The surface that the binder covers is largely nonpolar. The target is a bacterial ferrous iron transporter FeoA-like domain-containing protein, and the patch centers on a strand running through S56, R57, I58, V59 and L60. On one side lie the helix residues R27, L28, N30 and L31, with I64 on another helix; on the other lie I50 and the loop residues P48 and G61. Two arginines, R27 and R57, bring positive charge to an otherwise greasy face.

Target sequence: MIPLSMVEKGKKVKVLRFRGGKGLEARLQNLGIMQGAVLTVINNSGGPVIVSRDNSRIVLGKGISHKVIVEYI

The binder is a nanobody, a single antibody domain that reaches its target mainly through three loops, CDR1, CDR2 and CDR3. Residues are numbered sequentially along each chain.

Starting binder sequence: DVQLVESGGGLVHPGGSLRLSCAASGRTFIVNVMGWFRQAPGKDREFVAAIRLGDGKTYYADSVQGRFTISRDNDKNSVYLQMNSLKPEDTAVYYCAAAQILDDDIREEYFDYWGRGTQVTVSS

Predicted complex (target, then binder):
Amino acid sequence: MIPLSMVEKGKKVKVLRFRGGKGLEARLQNLGIMQGAVLTVINNSGGPVIVSRDNSRIVLGKGISHKVIVEYI
Amino acid sequence: DVQLVESGGGLVHPGGSLRLSCAASGRTFIVNVMGWFRQAPGKDREFVAAIRLGDGKTYYADSVQGRFTISRDNDKNSVYLQMNSLKPEDTAVYYCAAAQILDDDIREEYFDYWGRGTQVTVSS
């Protein structure tokens, strides 16, 4: 398992858990980023990570992407 | 998808005011930030203002701070840009834009949904 911030462009991952505060976790869940969610990394150039979920793009700040724990699929 | 339609543009004298509106339709629940960008002839498109739809936090470019006010009406899926103390430098096509963003920065490349734009002309 690795942080989302470490996943390179083009890879698909599944969300395992979140390592942050409850308020931020709730905001992620409202966007569909929760355990079991499948994300495709659209961009990761060292700043915000841009992911696709269900054909919608979501921009996640660098600090947030460090806290989303994923596995490759 | 999300569709965005701007209105309220026009011709106004320096010092005047205009109010722009942007109505969102379609799958509007997939966006959490809406805002305004503008492009003058021969220049790059630039950020003007944005609002986070969930809590109403606002963001402004330095060039419009204190003169422009962005607001929202979530029941109508709309945002508004009240433009006061208009200057000739504010002349541009104003574009409404929307995105899903969890970041403190607002950058043009983060926005997926764009309106067609509305012309604002400030001249004597």

The structures here are computed, and the changes in binding are a model's predictions, not laboratory observations.

In the starting design, CDR3 does most of the work. The binder's Q100 and L102 form backbone-to-backbone hydrogen bonds with the target strand, I101 and Y110 rest against V59, and D112 forms a salt bridge with R57. In CDR2, the binder's R52 sits near the target's R27, a pairing of like charges.

Trial 1 is the swap I101N, in the middle of CDR3. The isoleucine packs against the target's V59. Binding with I101N is predicted to worsen, and by a wide margin. The model gives no placement of the variant that can be trusted, so no new contacts can be read. A likely reason is that a polar amide is a poor partner for V59.

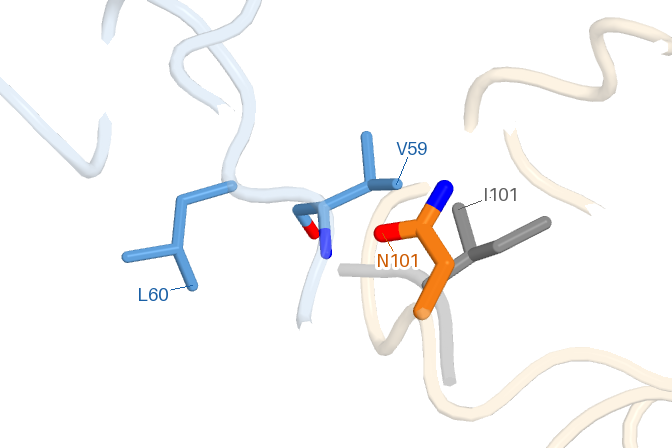
The swap I101N, laid onto the earlier design's pose, with the old side chain in gray, the new one in orange and the target's V59 and L60 in blue. Here and below, any dashes link polar atoms that lie close in one sampled model; the discussion ignores those that don't recur across predictions.

Trial 2 moves one residue along CDR3, with L102E. The leucine nestles among the target's R27, L28, L31 and L60, while its backbone bonds with V59 and G61. Against the best design so far, the L102E variant is predicted to lose on affinity. Its pose is too uncertain to show what the glutamate touches. R27 might welcome a negative charge, but the nonpolar neighbors probably do not.

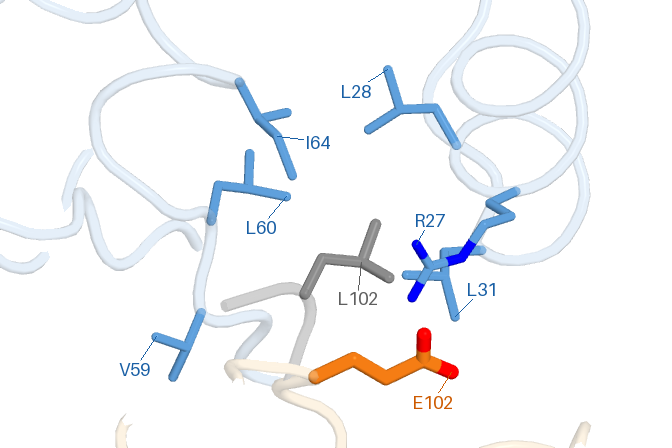
The swap L102E, laid onto the earlier design's pose, with the target's R27, L28, L31, V59, L60 and I64.

Trial 3 turns to CDR1, with N32R. The asparagine sits at the edge of the interface, making only slight contact with the target's L31. Upon N32R, the complex with the target is predicted to form much less readily. No reliable pose comes with the result, so the contacts leave it unexplained; one possibility is repulsion between the new arginine and the target's nearby R27.

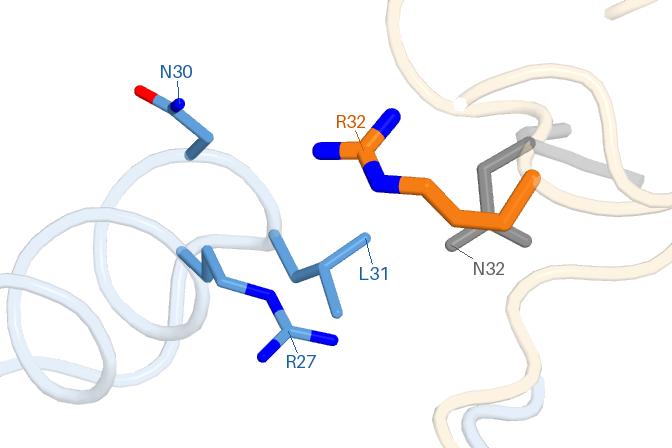
The swap N32R, near the target's R27, N30 and L31.

Trial 4 is Y110F, which removes only a hydroxyl group from a CDR3 tyrosine that packs on the target's P48 and V59. In silico, Y110F should leave affinity for the target about the same. The phenylalanine keeps both contacts, which suggests that the ring matters here more than the hydroxyl. The swap is not carried forward, and Y110 stays.

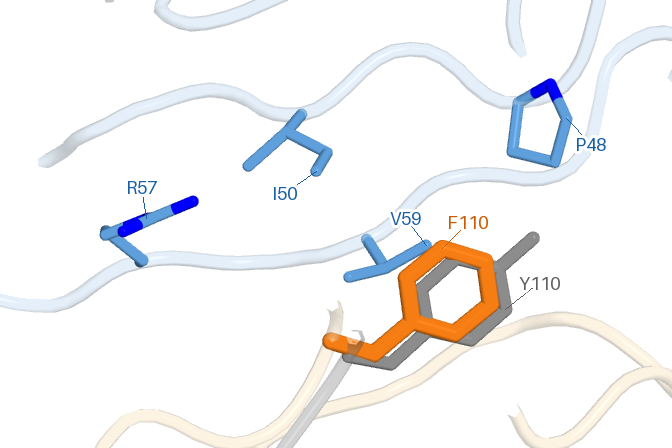
The swap Y110F, with the target's P48, I50, V59 and R57.

Trial 5 is E109W, next door in CDR3. The glutamate's recorded contact is a hydrogen bond from its backbone to the target's R57, not one from its side chain. The E109W variant is predicted to bind the target far less avidly than the best design so far. The model cannot place it with confidence, and the contacts do not say why; the bulk of tryptophan may be hard to accommodate.

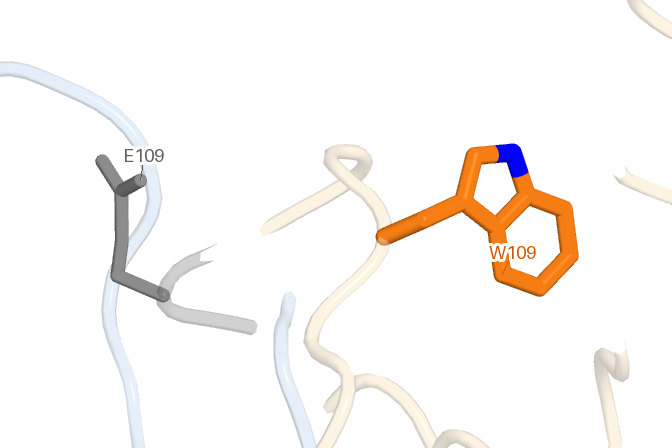
The swap E109W, laid onto the earlier design's pose, where no target residue lies close enough to be drawn.

Trial 6 is Q100D, near the start of the contacting stretch of CDR3. The glutamine packs on the target's L31 and I58, and its backbone bonds with V59. Carrying Q100D, the binder is expected to attach to the target less firmly. The new contacts cannot be made out. A full negative charge facing L31 and I58 is a plausible cause.

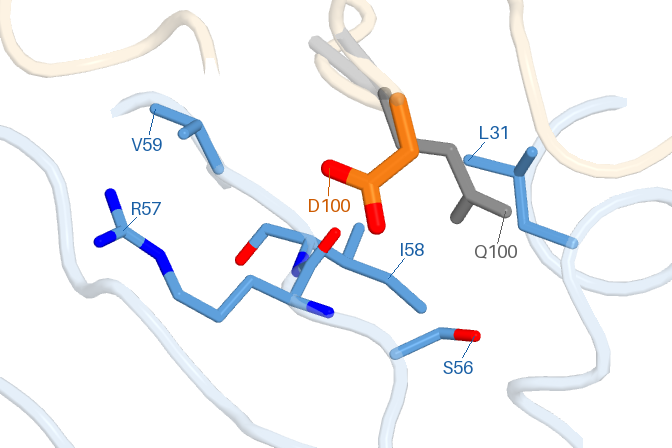
The swap Q100D, laid onto the earlier design's pose, with the target's L31, S56, R57, I58 and V59.

Trial 7 is D103Y. This CDR3 aspartate packs on the target's P48 and G61. Binding with D103Y is predicted to improve, so Y103 is carried forward into the best design so far. The tyrosine keeps both contacts and adds V59, probably because a large aromatic ring covers this nonpolar surface better than a small charged group.

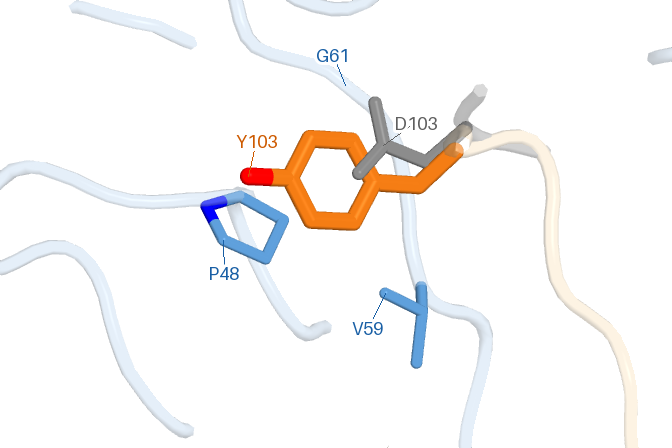
The swap D103Y, with the target's P48, V59 and G61.

Trial 8 tests the same position again, with Y103G. The tyrosine now packs on the target's P48, V59 and G61. Against the best design so far, the Y103G variant is predicted to lose on affinity, and Y103 stays. The modelled pose is not dependable, but glycine has no side chain with which to cover those residues, which may be reason enough.

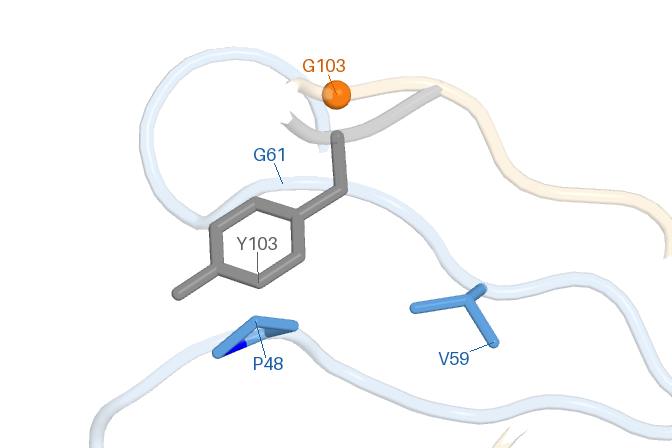
The swap Y103G, with the target's P48, V59 and G61.

Trial 9 is Y103R, replacing the same tyrosine and its three contacts with a long, positively charged side chain. Upon Y103R, the complex with the target is predicted to form far less readily. Again there is no trustworthy pose. Arginine has the length to reach the surface, but its charge is probably ill suited to P48 and V59, and the target's K62 is positive too.

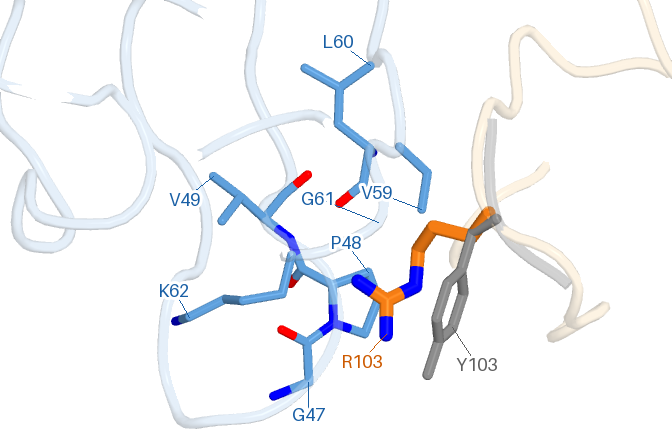
The swap Y103R, laid onto the earlier design's pose, with the target's G47, P48, V49, V59, L60, G61 and K62.

Trial 10 returns to the glutamine that packs on the target's L31 and I58, with Q100H. In silico, Q100H should lower affinity for the target. The histidine keeps L31 and the backbone bond with V59 but loses I58. Elsewhere in the binder, L102 loses its contact with L28 and Y103 loses V59. A polar ring seems a poor fit between two greasy residues.

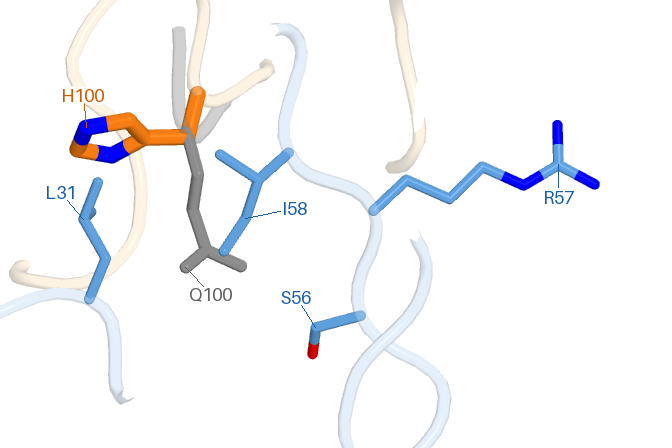
The swap Q100H, with the target's L31, S56, R57 and I58.

Trial 11 is D112L, towards the end of CDR3. The aspartate packs on the target's R57, forms a salt bridge with it, and its side chain hydrogen-bonds to that residue's backbone. The D112L variant is predicted to bind the target less avidly than the best design so far. No firm pose emerges. Either the lost charge or the bulkier side chain could be responsible, and this trial cannot separate them.

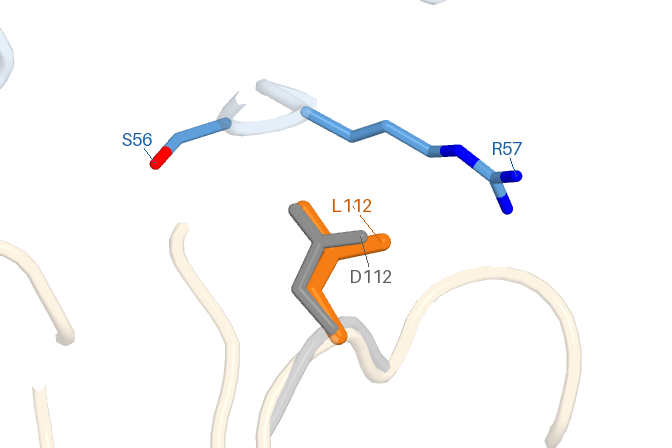
The swap D112L, laid onto the earlier design's pose, with the target's S56 and R57.

Trial 12 is Y110L, at the tyrosine that now packs on the target's P48, I50 and V59. Carrying Y110L, the binder is expected to attach to the target much less firmly. The model offers no secure view of the leucine. Since phenylalanine is tolerated here, the likely loss is the flat aromatic ring, not greasiness as such.

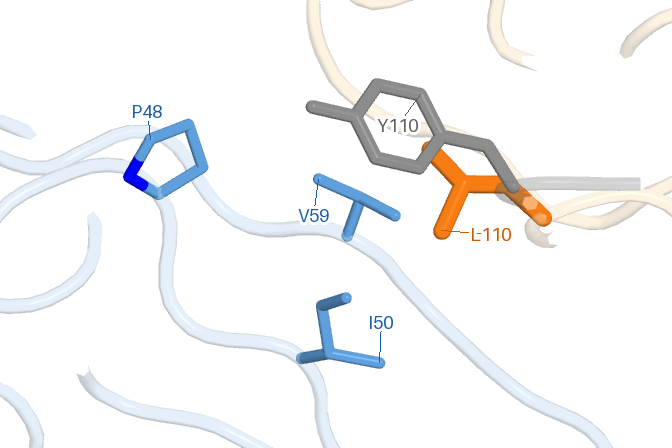
The swap Y110L, with the target's P48, I50 and V59.

Trial 13 is Q100V, at the position that meets the target's L31 and I58. Binding with Q100V is predicted to improve, and V100 joins Y103 in the best design so far. The valine keeps both packing contacts and the backbone bond with V59. Around it, L102 gains R27 but loses L28 and L31, and Y103 loses V59. The gain therefore does not come from more contacts; a nonpolar side chain may simply suit L31 and I58 better.

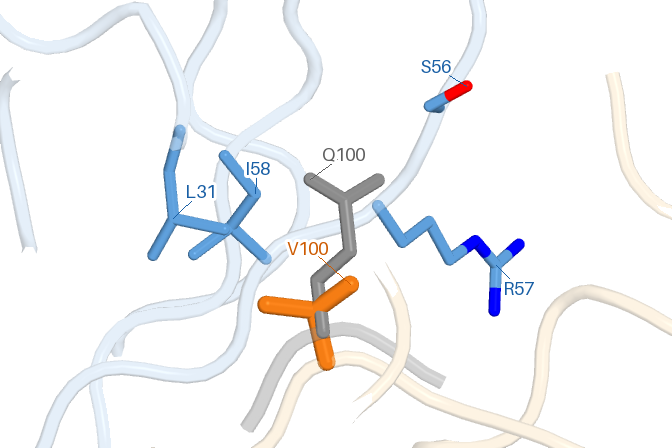
The swap Q100V, with the target's L31, S56, R57 and I58.

Trial 14 is Y103W, exchanging one large aromatic residue for another where the tyrosine packs on the target's P48 and G61. Against the best design so far, the Y103W variant is predicted to lose on affinity. The tryptophan touches the same two residues, so the contacts do not explain the result. Its greater size may be a strain.

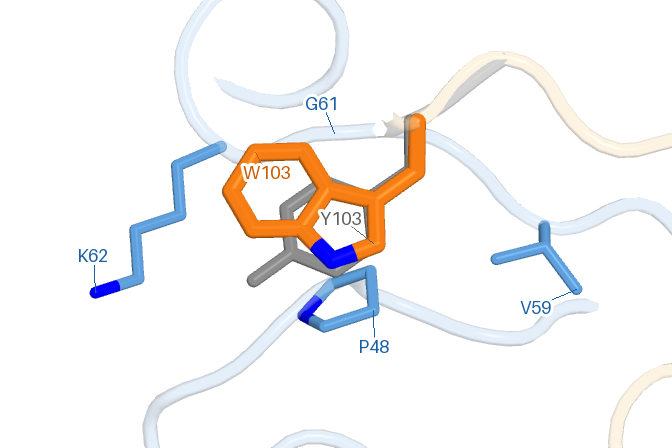
The swap Y103W, with the target's P48, V59, G61 and K62.

Trial 15 is D112A. The aspartate packs on the target's R57 and hydrogen-bonds to its backbone, though the salt bridge is no longer present in the model. Upon D112A, the complex with the target is predicted to form more readily, and A112 is carried forward. The alanine still packs on R57 but gives up the hydrogen bond. Perhaps a small, uncharged residue avoids the cost of stripping water from aspartate.

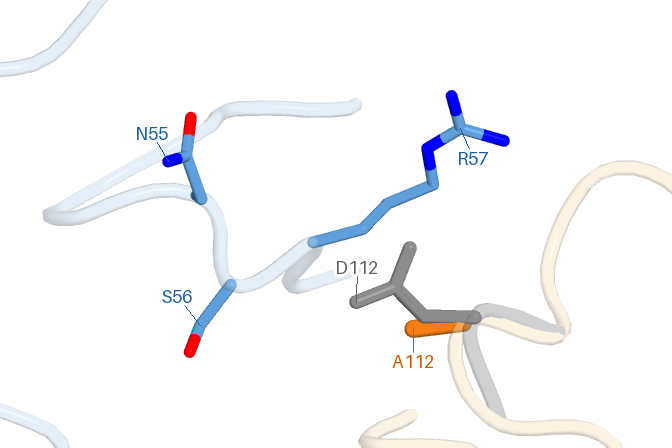
The swap D112A, with the target's N55, S56 and R57.

Trial 16 brings back I101N, now in a binder carrying Y103, V100 and A112. The isoleucine still packs on the target's V59. In silico, I101N should lower affinity for the target. This time the asparagine is placed with its contact to V59 intact, so touching that residue is not enough; a polar group is probably a weaker partner for it.

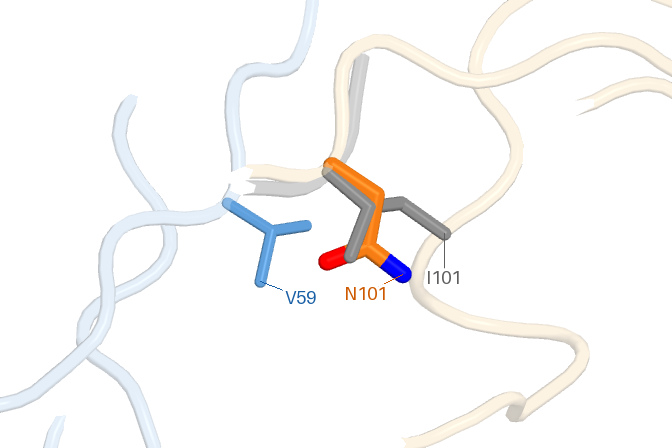
The swap I101N in the later design, with the target's V59.

The best design overall is therefore the one reached with D112A. It differs from the start by D103Y, Q100V and D112A, and is predicted to bind far better.

Final binder sequence: DVQLVESGGGLVHPGGSLRLSCAASGRTFIVNVMGWFRQAPGKDREFVAAIRLGDGKTYYADSVQGRFTISRDNDKNSVYLQMNSLKPEDTAVYYCAAAVILYDDIREEYFAYWGRGTQVTVSS

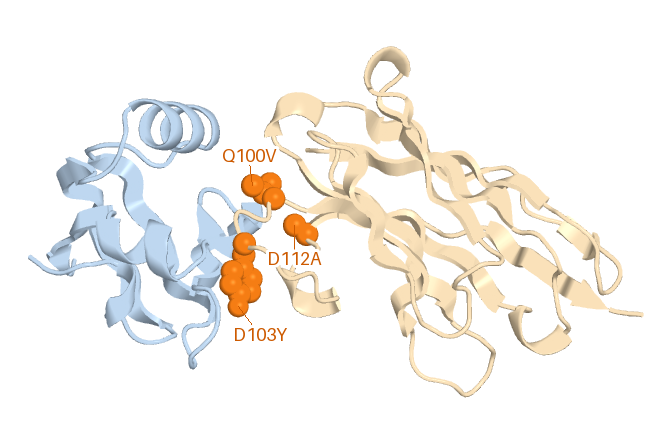
The whole final complex, with the target in pale blue, the binder in pale orange and the side chains that differ from the start as orange spheres.

What this target wants, according to the predictions, is a CDR3 that lies along its strand and presents mostly nonpolar side chains. Position 100 favors a small greasy residue such as valine against L31 and I58, over glutamine, histidine or aspartate. Position 101 favors isoleucine against V59, and asparagine does worse in both settings tried. Leucine at 102 suits its pocket of R27, L60 and I64 better than glutamate does, while its backbone holds V59 and G61. Position 103 favors tyrosine over P48 and G61; aspartate, glycine, arginine and even tryptophan all fare worse. Position 110 needs an aromatic ring against P48, I50 and V59, with or without the hydroxyl.

Near R57 the lesson is less certain. Alanine at 112 is favored over aspartate, while leucine does worse in an earlier version of the binder, so small size seems to matter more than charge. E109, whose backbone bonds with R57, is best not replaced by tryptophan, and N32 is best not replaced by arginine. Above all, the predictions favor keeping charged and polar side chains off the greasy center of this surface, and choosing shapes that fit over simply larger ones.